User: How can an antibody grip a site that mixes exposed hydrophobic side chains with glutamines and charges of both signs? The target is a Helicobacter DUF448 domain-containing protein.

Target: MCVACRGRFLQHTLQRFQVTQNTLCVFSGVGRSFYICAQCYQDPKALRGVMKRYNIQQITESKGV

Starting Fv: VH: EVQLVQSGAEVKKPGSSVKVSCKASGGSFSDSAFSWVRQAPGQGLEWMGVILPFIDNANYAQKFQGRVTITADESTSTAYMELSSLRSEDTAVYYCARSDGPASLLLYWGQGTLVTVSS VL: NFMLTQPHSVSESPGKTVTISCTRSSGDIRMVYVQWYQQRPGSAPTTVIYENSKRPSGVPDRFSGSIDSSSNSASLTISGLKTEDEADYYCQSSEPFSIYVVFGGGTKLTVL

A model of the two together, with the target as the first chain:
Amino acid sequence: MCVACRGRFLQHTLQRFQVTQNTLCVFSGVGRSFYICAQCYQDPKALRGVMKRYNIQQITESKGV
Amino acid sequence: EVQLVQSGAEVKKPGSSVKVSCKASGGSFSDSAFSWVRQAPGQGLEWMGVILPFIDNANYAQKFQGRVTITADESTSTAYMELSSLRSEDTAVYYCARSDGPASLLLYWGQGTLVTVSS
Amino acid sequence: NFMLTQPHSVSESPGKTVTISCTRSSGDIRMVYVQWYQQRPGSAPTTVIYENSKRPSGVPDRFSGSIDSSSNSASLTISGLKTEDEADYYCQSSEPFSIYVVFGGGTKLTVL
Repeated sequence: MCVACRGRFLQHTLQRFQVTQNTLCVFSGVGRSFYICAQCYQDPKALRGVMKRYNIQQITESKGV
Repeated sequence: EVQLVQSGAEVKKPGSSVKVSCKASGGSFSDSAFSWVRQAPGQGLEWMGVILPFIDNANYAQKFQGRVTITADESTSTAYMELSSLRSEDTAVYYCARSDGPASLLLYWGQGTLVTVSS
Repeated sequence: NFMLTQPHSVSESPGKTVTISCTRSSGDIRMVYVQWYQQRPGSAPTTVIYENSKRPSGVPDRFSGSIDSSSNSASLTISGLKTEDEADYYCQSSEPFSIYVVFGGGTKLTVL
């Protein structure tokens, strides 16, 4: 379940994340984790809510050039 | 009403830097994402990067990594883009754009700032 | 890594309908959003379609957007063409779980 929207009305693609040194990262297999859907990840207002809730100060982008 | 007003045109020499401002009005500055997009003469749109002001978090296109710095000042509701080590191919119109939804949605656009790099 | 491919130019007569295609080179287009921007000569871009098919306030309903999963493409359709629709049109999208933006090459629409 996406921690931002909690809805079932979005695309069913979820990504597992964790927080490391106040940075949102893809889950590495160790520690507390949570899920965000693709739509909420791209929505600044939804993302702000998640980042505030988990004390996140930066996000790590996947390289996609 | 959301408006984005950019600083005026600039003429720069190769090797120098330029810093363009984008003053936002209307809406919530901290609830938005601000992107910078450039357009060389006769060319298409090229995304440079984005900032989320509420955490001062900036991300850059790989092409500009190391040369571009995007910042935001919540107290003045102004976003900035600084491009260093200018070359002639950096001659372009530079746009700021604002998203109040997904960061990839560039809903509101500034008027553009022409930066000319010539000797 | 992906590209968005648009036709270089399209033309059509006033009152008719035109469709501009935007083909995604890799990744499933259903997993992302596509935006469309209009740029009249000498002007900044403006958003005409966001989130595949939604119109910002003030954009007439003769502008519509759609997705075709079988061809992995998006389309901008403009019905009842007017001379003021003559502009460059850009599609734009991203990867899933990325705030990085990719633009299509742009399409020049001529209204004859």

Reply: It needs to cover the hydrophobic patches while giving buried polar groups partners. The structures and binding effects here are all model predictions, so experiments might show otherwise. Numbering is sequential along each chain; H: and L: mark the binder's heavy and light chains, and target residues have no prefix.

User: With the start as the current lead, what does H:L52F do?

Reply: Predicted binding is essentially unchanged. Leucine only grazes Leu47, whereas phenylalanine rests against Pro44 and Leu47, but the extra contact brings no clear gain.

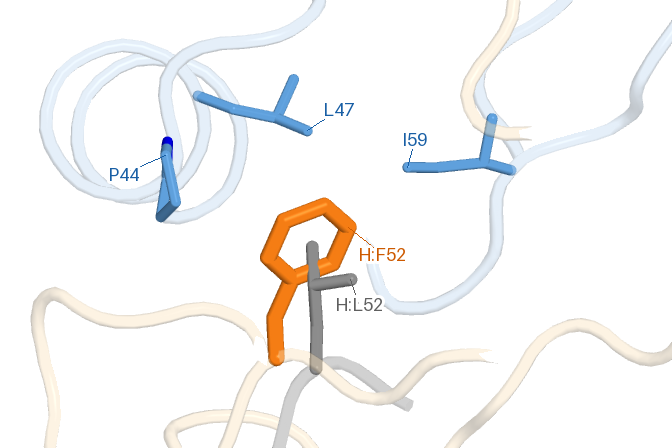
H:L52F, with the old side chain gray, the new one orange, and target Pro44, Leu47 and Ile59 blue. Dashes in these pictures mark polar contacts in a single prediction; only those that persist from model to model count as bonds in the text.

User: And H:I55N/L:Y33F?

Reply: This mutant is predicted to bind about as well as the current lead. H:Asn55 gives up most contact with Met51, and L:Phe33 still lies against Gln39 but lacks the hydroxyl that bonded to it. Neither lost interaction seems essential.

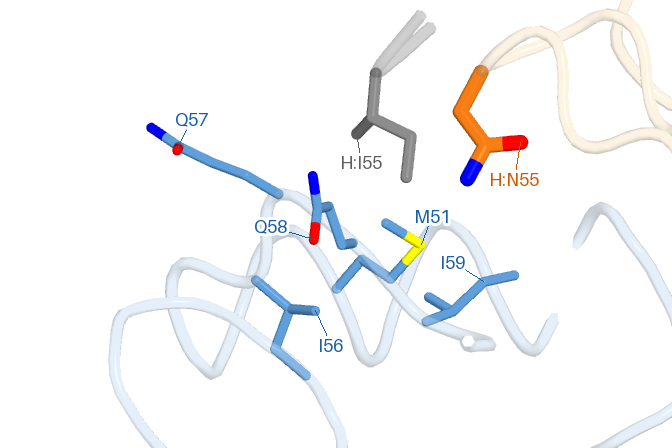
H:I55N near Met51, Gln58 and Ile59.

User: What about H:S30E/H:F54E/L:Y100T?

Reply: Predicted binding holds level. H:Glu30 loses serine's hydrogen bond to Arg48, while H:Glu54 trades Met51 packing for an Arg48 salt bridge, perhaps compensating. L:Thr100 meets Val65, where tyrosine met Glu61.

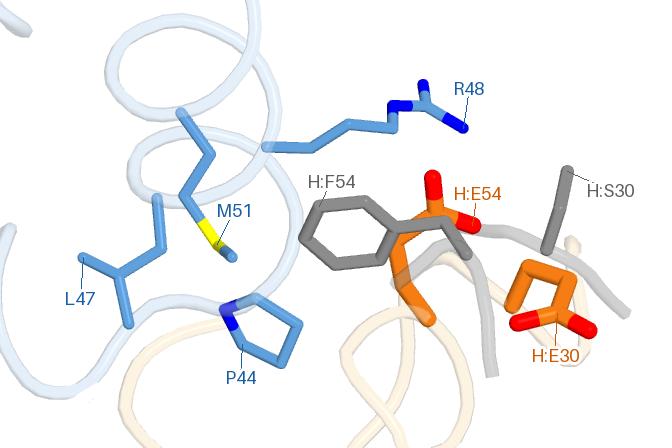
H:S30E/H:F54E with Leu47, Arg48 and Met51.

User: How does H:S30E/L:F97W fare?

Reply: No clear change in binding is predicted. H:Ser30 bonds to Arg48, and L:Phe97 covers Thr13, Leu14, Gln15, Cys37 and Ala38, but their replacements cannot be placed reliably.

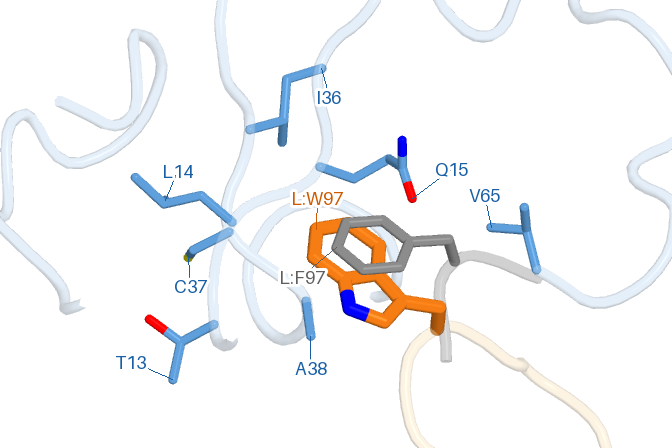
L:F97W with Thr13, Gln15 and Ala38.

User: And H:S30G/H:S99G/L:S94T?

Reply: Modelled binding stays about the same. Glycine removes the hydroxyl that H:Ser30 offers Arg48, H:Ser99 has no steady contact to lose, and threonine retains a hydroxyl where L:Ser94 bonds to Gln42. The mutant's pose is uncertain.

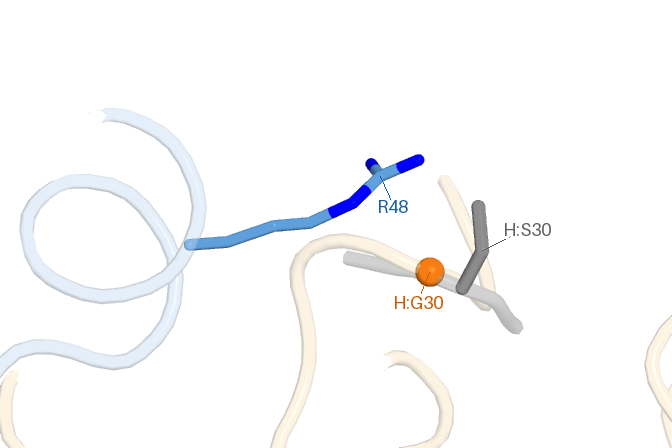
H:S30G beside Arg48.

User: What happens with H:F54W/H:S104N/L:S98M?

Reply: It is predicted to leave binding much as it is. The edits enlarge H:Phe54, which lies against Arg48 and Met51, and two serines near Gln42. The new contacts are too uncertain to interpret.

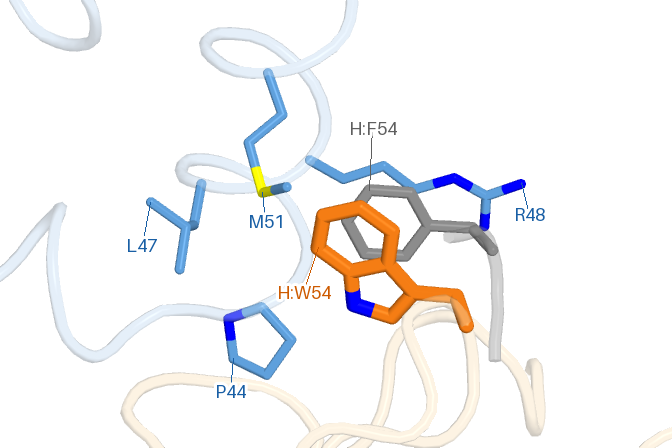
H:F54W with Leu47, Arg48 and Met51.

User: And H:A33W/H:P102I/L:F97T?

Reply: This mutant is predicted to weaken binding. It adds bulk near Pro44, replaces a proline resting on Gln42, and removes the broadly contacting L:Phe97 ring. Any of these could hurt, and no dependable pose tells them apart.

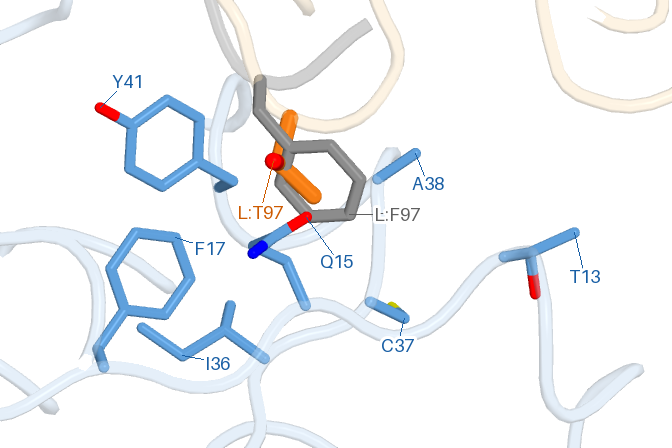
L:F97T with Thr13, Phe17 and Tyr41.

User: What about H:S30D/L:S98V?

Reply: The pair is predicted to strengthen binding and becomes the current lead. H:Asp30 only brushes Pro44 and Arg48, losing serine's hydrogen bond. L:Val98 settles against Ser62, where serine had only glancing contacts, and H:Phe54 gains Leu47. Better packing may explain the gain, though neither edit is isolated.

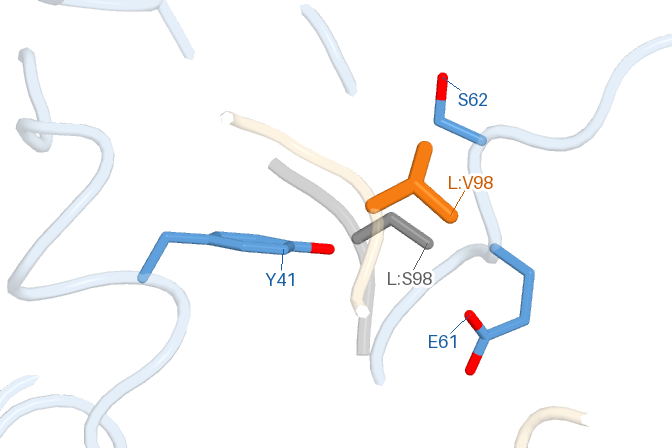
L:S98V with Tyr41, Glu61 and Ser62.

User: How does H:D31N/H:S104R/L:P96L compare?

Reply: Weaker binding is predicted. Neutral asparagine cannot keep H:Asp31's salt bridge to Arg48, and the other edits replace two hydrogen-bond partners of Gln42. These are plausible costs, but the mutant's pose is unreliable.

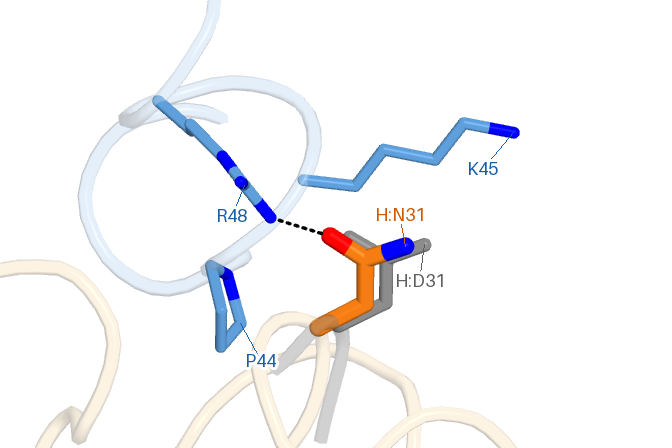
H:D31N with Pro44, Lys45 and Arg48.

User: And H:S32R/H:N59R/H:G101S?

Reply: Predicted binding hardly moves, so the current lead stays. H:Arg59 turns a faint Glu61 contact into a salt bridge, H:Ser101 leans on Asp43, and H:Arg32 still only grazes Pro44. Gln42 gains a backbone bond from L:Val98 but loses its bond to H:Ser104. The salt bridge may barely repay the cost of shedding water.

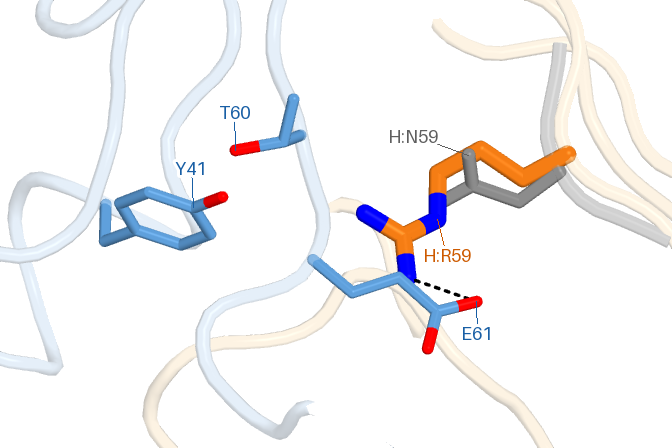
H:N59R with Tyr41, Thr60 and Glu61, the old binder overlaid on the new pose.

User: What does L:I99Y do?

Reply: It is predicted to strengthen binding greatly, making this mutant the current lead. Isoleucine scarcely reaches Gln42, whereas tyrosine packs against Tyr41 and Gln42 and hydrogen-bonds to the Tyr41 backbone. A ring tipped with a hydroxyl probably suits this helix by supplying both surface and a polar partner. Gln42 again swaps its H:Ser104 bond for one with the L:Val98 backbone.

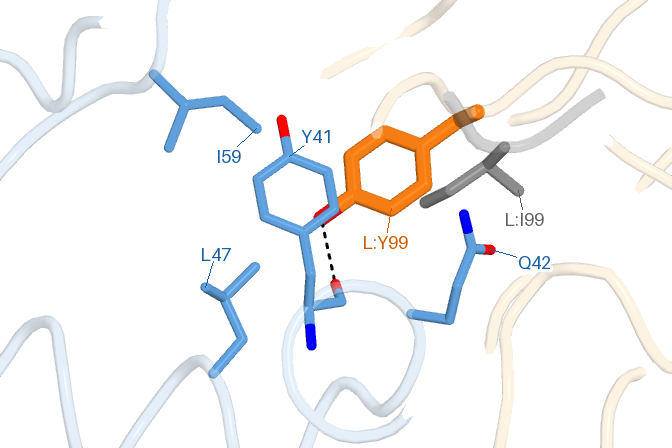
L:I99Y with Tyr41, Gln42 and Leu47.

User: And H:G101L?

Reply: This edit is predicted to weaken binding. Like glycine, leucine only skims Gln42, Asp43 and Pro44, so local contacts don't explain it. Elsewhere, H:Asp30 loses a backbone hydrogen bond to Arg48, possibly reflecting a shifted fit.

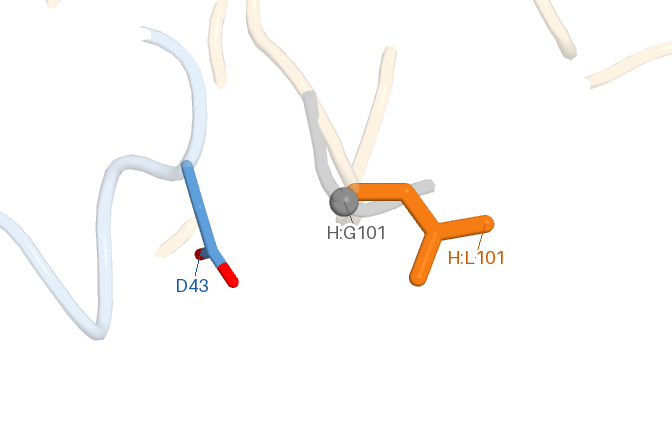
H:G101L beside Asp43.

User: What about L:V98S/L:Y99P?

Reply: A large loss of binding is predicted. L:Ser98 loses valine's Lys63 packing and backbone bond to Gln42, while L:Pro99 abandons tyrosine's hold on Tyr41 and Gln42. The L:Pro96 backbone also releases Gln42, suggesting a distorted loop, although H:Ser104 regains its bond.

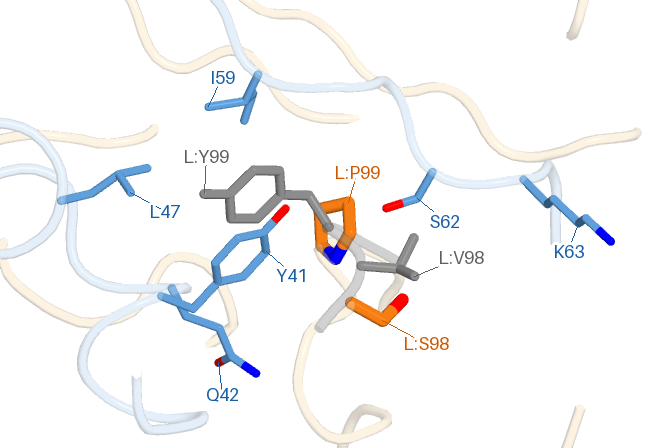
L:V98S/L:Y99P with Tyr41, Gln42, Ser62 and Lys63.

User: How does H:G101D/L:M31E/L:F97W fare?

Reply: It is predicted to weaken binding sharply. H:Asp101 presses a negative charge against Asp43, and L:Glu31 loses methionine's packing against Thr13, while L:Trp97 covers the same residues as phenylalanine. Repulsion and lost packing may outweigh a new salt bridge between H:Asp30 and Arg48, but no edit can be singled out.

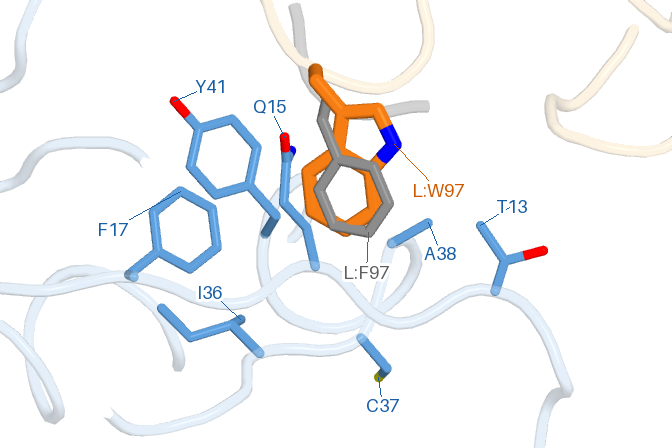
L:F97W with Thr13, Phe17 and Tyr41.

User: And H:G101T/H:P102S/L:P96K?

Reply: Together they are predicted to strengthen binding, and all join the current lead. L:Lys96 keeps the backbone bond to Gln42 and adds packing against Ala38. H:Thr101 touches the target as lightly as glycine, and H:Ser102 loosens proline's contact with Gln42. Elsewhere, H:Ile55 gains Gln58 and H:Asp56 pairs backbones with Gln57, while some contacts with Thr13, Gln39 and Arg48 go. The benefit may come from this wider resettling.

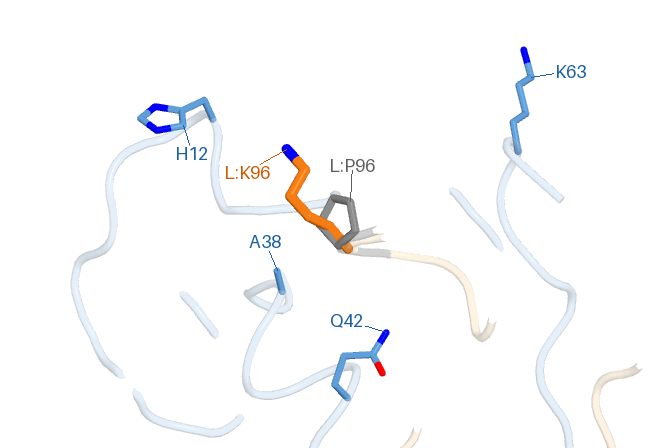
L:P96K with His12, Ala38 and Gln42.

User: What does L:Y99V do?

Reply: It is predicted to weaken binding, so tyrosine stays. Valine only grazes Gln42 and loses both the packing and the hydrogen bond at Tyr41. Like isoleucine, it apparently lacks the reach and polar tip needed here.

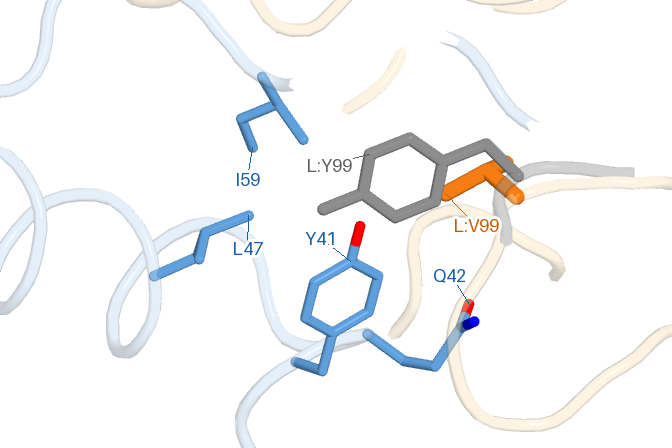
L:Y99V with Tyr41, Gln42 and Leu47.

User: Which design is best overall?

Reply: The one carrying H:S30D/H:G101T/H:P102S/L:P96K/L:S98V/L:I99Y. It is predicted to bind far more strongly than the start, with moderate confidence in its modelled interface.

Its sequence: VH: EVQLVQSGAEVKKPGSSVKVSCKASGGSFDDSAFSWVRQAPGQGLEWMGVILPFIDNANYAQKFQGRVTITADESTSTAYMELSSLRSEDTAVYYCARSDTSASLLLYWGQGTLVTVSS VL: NFMLTQPHSVSESPGKTVTISCTRSSGDIRMVYVQWYQQRPGSAPTTVIYENSKRPSGVPDRFSGSIDSSSNSASLTISGLKTEDEADYYCQSSEKFVYYVVFGGGTKLTVL

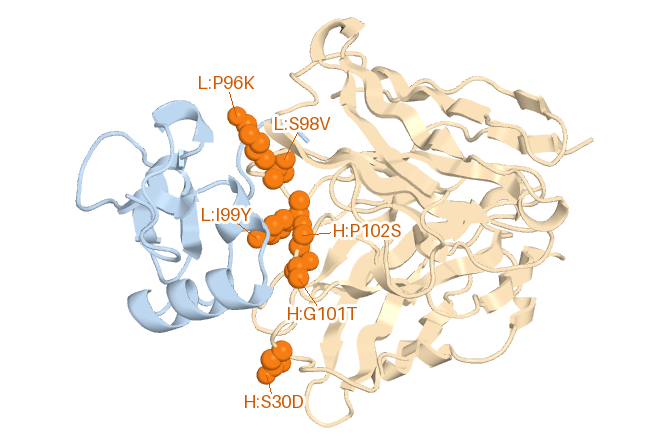
The final complex, with the target pale blue, the binder pale orange and the changed side chains as orange spheres.

User: What does this target want from a binder?

Reply: The predictions favor two aromatics in the light chain's third binding loop. L:Tyr99, against Tyr41 and Gln42, has the clearest support, and L:Phe97 covers the patch around Thr13, Phe17 and Ala38. Gln42 is the polar hub, bonded by H:Ala103, H:Ser104, L:Glu95, L:Lys96 and L:Val98, mostly through their backbones, so loop shape probably matters.

On the heavy chain, the best model places acidic H:Asp30 and H:Asp31 against Arg48. Hydrophobic H:Leu52, H:Phe54 and H:Ile55 cover Pro44, Leu47 and Met51, though these positions appear more tolerant, while H:Asp56 and H:Asn57 bond to the target's backbone at Gln57 and Ile59.

The predictions argue against short aliphatic residues in place of L:Tyr99 and leucine in place of H:Thr101. Combined edits also suggest, less firmly, avoiding an acid beside Asp43, a neutral replacement for H:Asp31, or loss of the L:Phe97 ring.